Client: The target is an archaeal YgjP-like metallopeptidase domain-containing protein: MEKLKKLLIELKKEVGVDKDVKLKIVPMKEKIASLSIDTGILRLNRNVIEKLGEEELKYILLHELIHLKVNDVNHGSLFMEELEKYLEFEKTREIEIEMIKKLILEKRVR

The starting minibinder is: DDEDSLLGILFQILNFLASKGSKKTLRDYVKVVKRKKKKGMSKKEIVVEIIKQIVEEAEEEEDEEALEEVVEAFRRLLQ

Predicted starting complex, target first:
Amino acid sequence: MEKLKKLLIELKKEVGVDKDVKLKIVPMKEKIASLSIDTGILRLNRNVIEKLGEEELKYILLHELIHLKVNDVNHGSLFMEELEKYLEFEKTREIEIEMIKKLILEKRVR
Amino acid sequence: DDEDSLLGILFQILNFLASKGSKKTLRDYVKVVKRKKKKGMSKKEIVVEIIKQIVEEAEEEEDEEALEEVVEAFRRLLQ
């Protein structure tokens, strides 16, 4: 929790998000994370984040903050253009593929 | 419930692969997965193994478009 809050504060400054963001770690059935743009509540799936490394956690926070910055719940061109300012396309894909592999393996065991 | 999300992800990936000229269908992947894995697999386990097979094939072929679609489909879990 404290480590994630520090990462969030740092990323908010980097991305330029002024709106308050409240971090909540909760059980989630279907999702890794969710952000309510209206309230600024960012939920992280407790069971998933326990399995992820710092690089994946930083990516998840960045991903959700970019939704808030561009005010769009979709992954359209504005989202992708903004994301590329912070992570190269190849690095982003590498992180996402590793995260998917971790999640697929854990779901199989359950 | 978990199965519904994973199934939606699988169909998005398969639809993309078909749009790029792939002839492989869901049925083809199910046959491959069942032959590699013995009986007793649940529907969820089959879907997971198919997705793993697709990711492995895309990595081996360095198919960046397929990998991007896999990522795009899984972004449904990040909202």

Consultant: Every structure and outcome here is a computed prediction, and nothing is measured in an assay.

Client: What does L78T do in the binder's tail?

Consultant: It scores below the starting design, which remains the reference. L78 rests against target I32, I60 and H63, while threonine leaves no reliable pose. It is probably too short and polar for this greasy pocket.

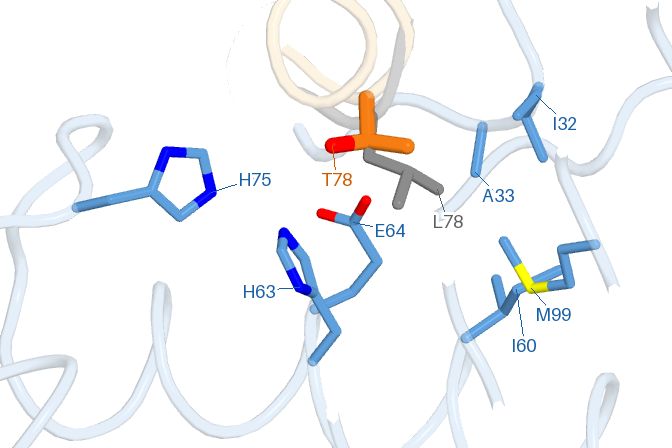
L78T near target I32, I60 and H63, with the old side chain gray, the new one orange and target residues blue. Each close-up shows one of several predicted models, with close polar atoms joined by dashes; the text goes by what most predictions agree on, which may be fewer bonds.

Client: And L78M?

Consultant: That scores above the reference and replaces it. Methionine keeps target I32 and H63, trades I60 for Y59 and M99, and hydrogen-bonds through its backbone to H63 and H67. A longer, flexible hydrophobic chain seems to fit the pocket better.

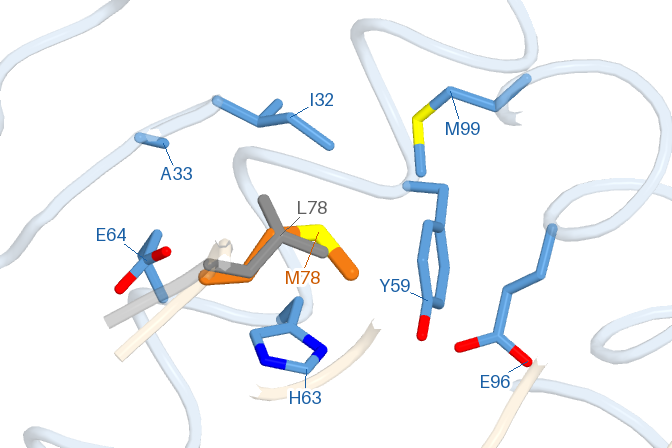
L78M with target I32, Y59, H63 and M99.

Client: What about Q79N, at the binder's tip?

Consultant: It scores level with the reference, so Q79 stays. Glutamine lies against target H75, whereas asparagine hydrogen-bonds to K31 and pairs backbones with L35. Binder M78 also gains a backbone bond to target H75, but the rearrangement brings no net benefit.

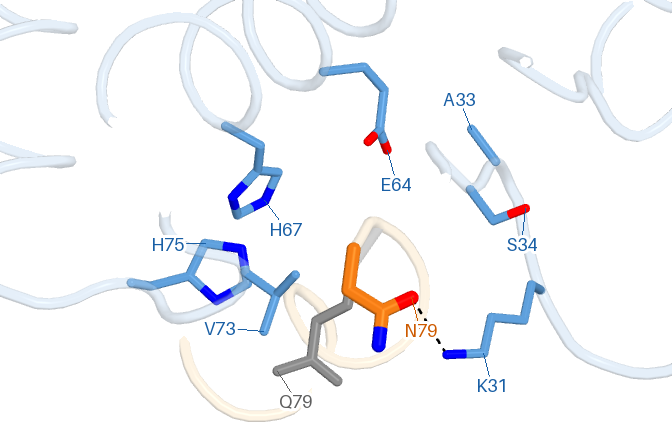
Q79N with target K31, A33 and H75.

Client: At the other end, how does D2L fare?

Consultant: It scores above the reference and is carried forward. Aspartate only grazes target K29 and E30. Leucine settles against E30 and K31 and makes a backbone hydrogen bond with K29, while binder S5 gains a bond to the backbone of target E30. Removing a negative charge beside that glutamate plausibly lets the binder sit closer.

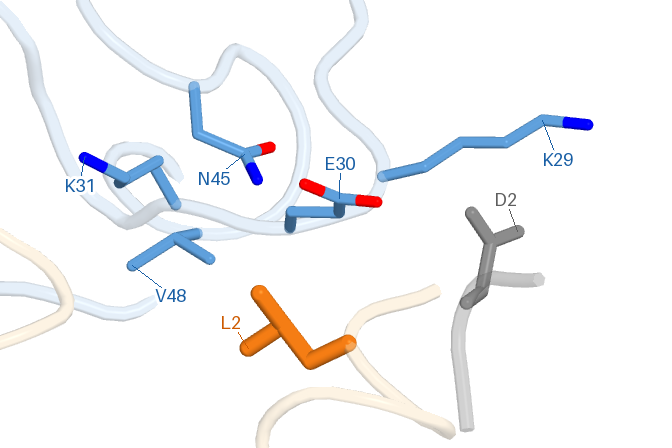
D2L with target K29, E30 and K31, the old binder overlaid on the new pose.

Client: Next door, D1S?

Consultant: This swap scores below the reference. D1 brushes target M28, K29, N45 and N47. Serine gains a backbone bond with K29, but binder S5 loses its bond to target E30, which may be the greater cost.

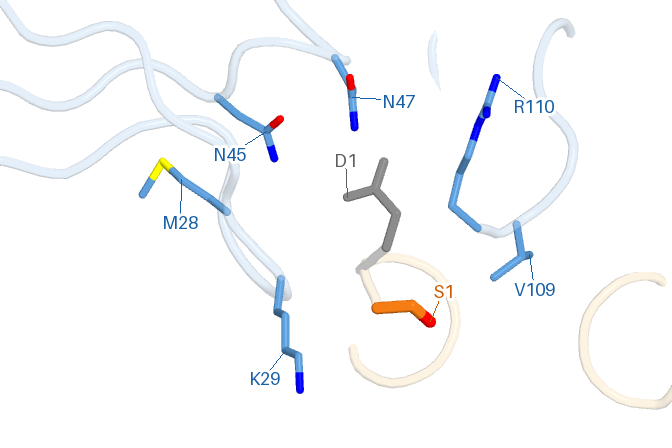
D1S with target M28, K29, N45 and N47.

Client: What happens with S5V in the first helix?

Consultant: It also scores below. Valine still touches target E30, but has no hydroxyl to bond with its backbone. That suggests the hydrogen bond matters more than the packing.

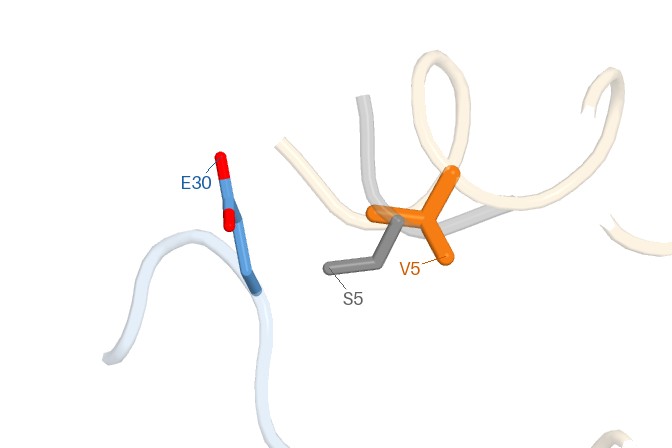
S5V beside target E30.

Client: How about E64L+R75S in the fourth helix?

Consultant: The pair scores far below the reference, with no dependable pose. In the reference, binder E64 forms a salt bridge with target R93, and binder R75 forms one with target E96 while lying against H75 and M80. Both charges disappear together, so neither swap can be singled out.

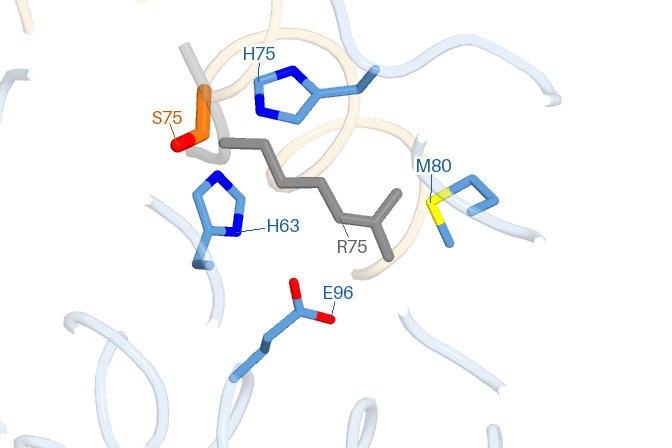
R75S with target H75, M80 and E96, the variant overlaid on the earlier pose.

Client: And M78R+Q79F?

Consultant: Again the design scores far below, and its placement is uncertain. Arginine would put a charge among target I32, Y59 and M99, and phenylalanine cannot make Q79's hydrogen bond to the backbone of target V73. Either could be responsible.

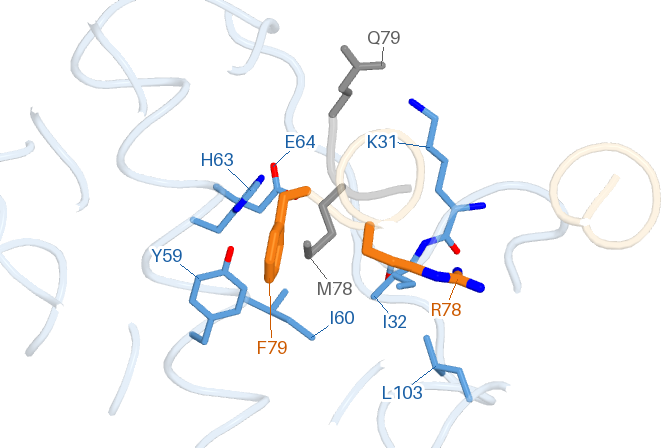
M78R+Q79F with target I32, Y59 and H63, the variant overlaid on the earlier pose.

Client: What comes of D4E+V55I?

Consultant: Together they score above the reference and take its place. D4 has no lasting contact, and E4 just reaches target E30. In the third helix, V55 skims target K101, while the larger isoleucine also skims I100 and I104. Binder S5 gains hydrogen bonds to target E30. These light contacts don't reveal which swap helps.

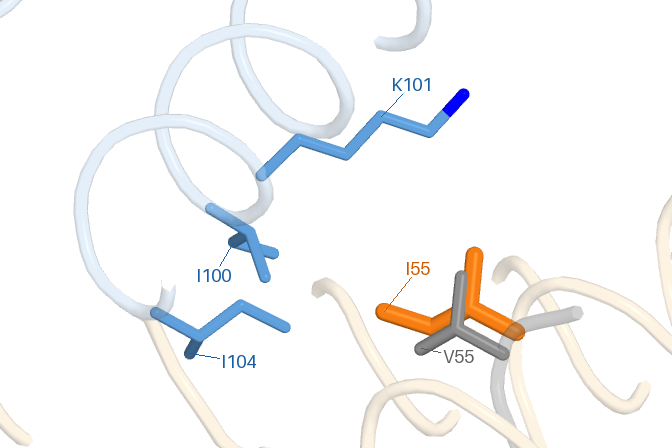
V55I with target I100, K101 and I104.

Client: Then I50V+E59K, both in the third helix?

Consultant: That round scores far below the reference. Binder position 50 has no consistent target contact either way, but E59's salt bridge with target K101 becomes a likely repulsion between lysines. Binder S5 also loses hydrogen bonds to target E30, and binder E68 its bridge to target R93. The charge reversal is a suspect, though it isn't isolated here.

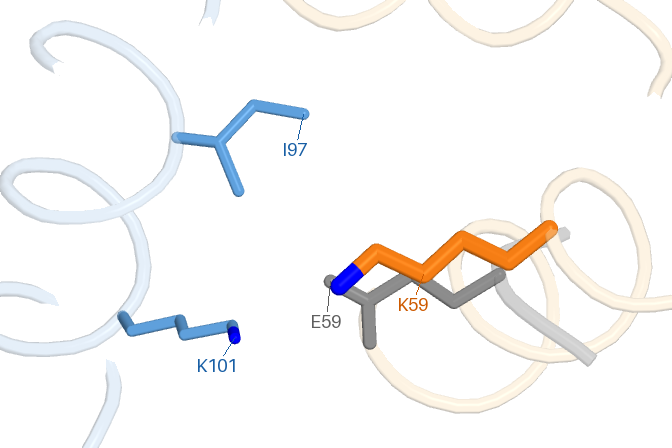
E59K with target I97 and K101.

Client: What does F74V do in the fourth helix?

Consultant: It scores far below the reference. Phenylalanine leans on target I100, and valine yields no trustworthy pose. Losing the ring may leave a gap in this setting.

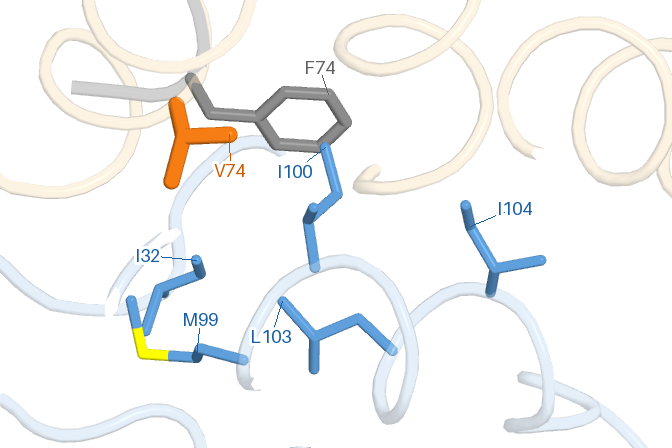
F74V with target M99, I100 and I104.

Client: And V71A+F74V?

Consultant: This combination scores above the reference and becomes the new one. Binder position 71 shifts from target E96 and I97 to R93 and E96, and V74 touches both E96 and I100. Binder L2, I51 and E68 gain packing on target V48, I100 and R93 respectively, though binder S5 loses some hydrogen bonding to target E30.

Since F74V alone scores far below, V71A makes the difference in this pairing. Perhaps alanine lets the helix settle close enough for valine to reach. V71A alone is untested.

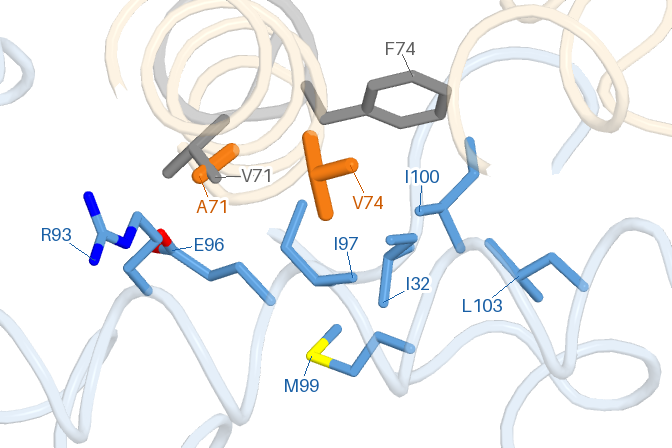
V71A+F74V with target R93, E96, I97 and I100.

Client: How does E59K do by itself?

Consultant: It scores below the updated reference. The salt bridge with target K101 again gives way to neighboring positive charges. Binder E68 and V70 lose hold of target R93 and I97, and new packing by binder L2 and L6 doesn't compensate. This supports a preference for an acid opposite K101.

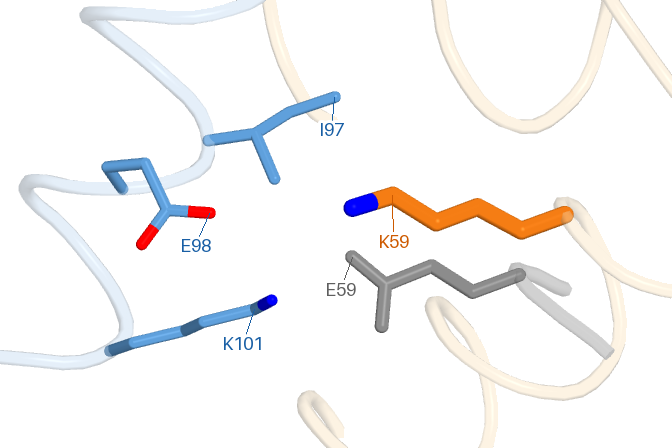
E59K with target I97, E98 and K101.

Client: What about E4A+E64D?

Consultant: The score is essentially unchanged, and neither swap is kept. Alanine removes a like charge near target E30. Binder E64 hardly meets target R93, whereas D64 packs against it and forms a salt bridge and a backbone hydrogen bond. The contacts don't explain why this brings no gain.

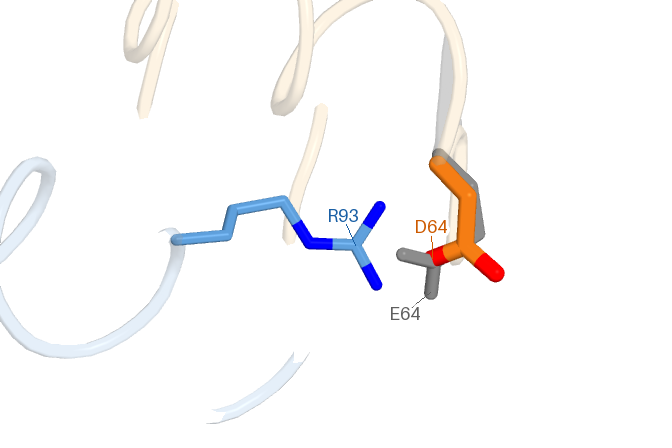
E64D beside target R93.

Client: And E59Q+R75Y?

Consultant: That scores far below the reference, without a convincing pose. The salt bridges to target K101 and E96 both lose their binder partner, and a rigid ring replaces the arginine lying along target H63, H75 and M80. Both rounds that remove binder R75 fall steeply, but each includes another swap.

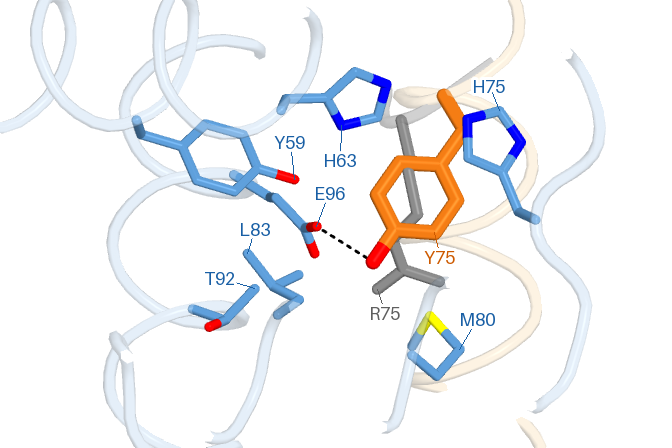
R75Y with target H63, H75, M80 and E96, the variant overlaid on the earlier pose.

Client: What does R76K change?

Consultant: It scores on a par with the reference, so R76 remains. Both residues bond to target K31 through their backbone, which probably explains why the side chain matters little.

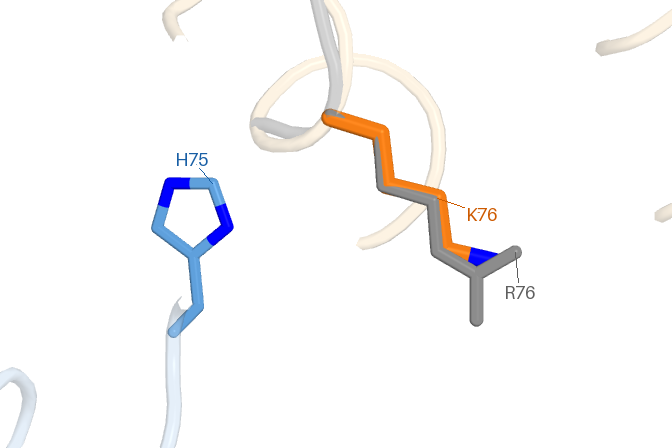
R76K near target H75.

Client: How does V74L+M78L fare?

Consultant: It scores far below the reference. L74 adds target I32 and M99 to valine's contacts, while L78 loses methionine's contact with M99 and its backbone bonds to H67 and H75. Binder L2 and I51 also slip off target V48 and I100. The larger residue at 74 may crowd the pocket, though leucine at 78 has already scored below methionine.

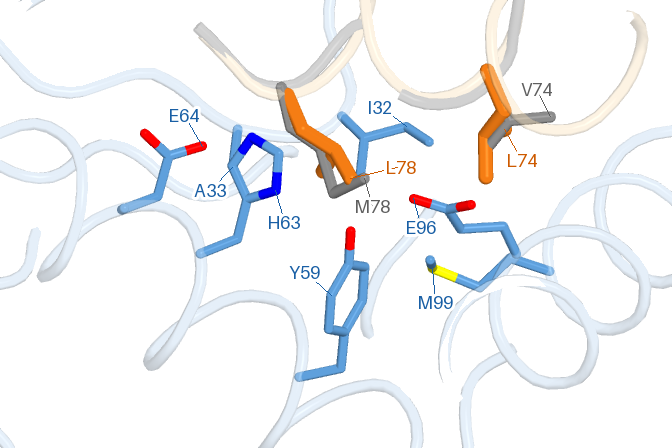
V74L+M78L with target I32, Y59, H63, E96 and M99.

Client: And Q79N on this reference?

Consultant: It ties again and is not adopted. Asparagine gives up glutamine's bonds to target K31 and V73 and adds a backbone bond to target E64. Both residues pair backbones with target A33 and L35, which may be what counts.

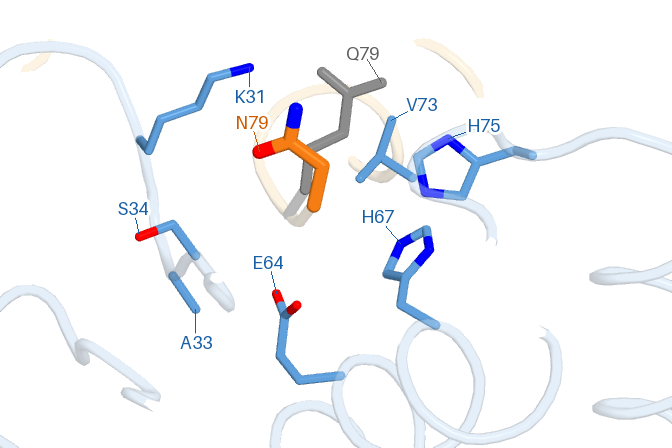
Q79N with target K31, A33, E64 and V73.

Client: Which design is best overall?

Consultant: The one carrying D2L+D4E+V55I+V71A+F74V+L78M. It scores far above the start, with a confidently predicted interface: DLEESLLGILFQILNFLASKGSKKTLRDYVKVVKRKKKKGMSKKEIVVEIIKQIIEEAEEEEDEEALEEVAEAVRRLMQ

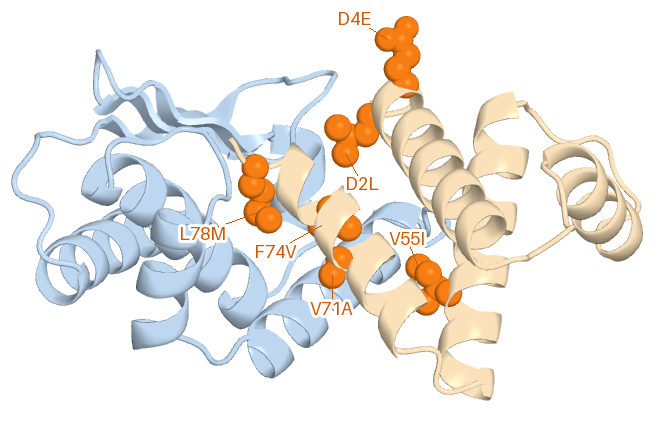
The final complex, with the target pale blue, the binder pale orange and side chains that differ from the start as orange spheres.

Client: So what does this target want from a binder?

Consultant: The predictions favor a fourth helix and tail that carry most of the interface. Binder position 78 suits methionine, long and flexible in the pocket of target I32, Y59, I60, H63 and M99. Beside it, binder L77 and Q79 pair backbones with the target's I32 to L35 stretch, and 79 accepts either amide. Binder A71 and V74 work as a small hydrophobic pair against target R93, E96 and I100.

They also favor an acid at binder 59 facing target K101 and, less conclusively, arginine at binder 75 facing target E96. Near the target's K29 to K31 loop, they prefer leucine at binder 2 and serine's hydroxyl at 5, with aspartate retained at 1.

They count against threonine at binder 78, a positive charge at 59 and shrinking 74 while 71 is still valine. Arginine at 78 and leucine at 74 also look risky, though each appears only alongside another swap.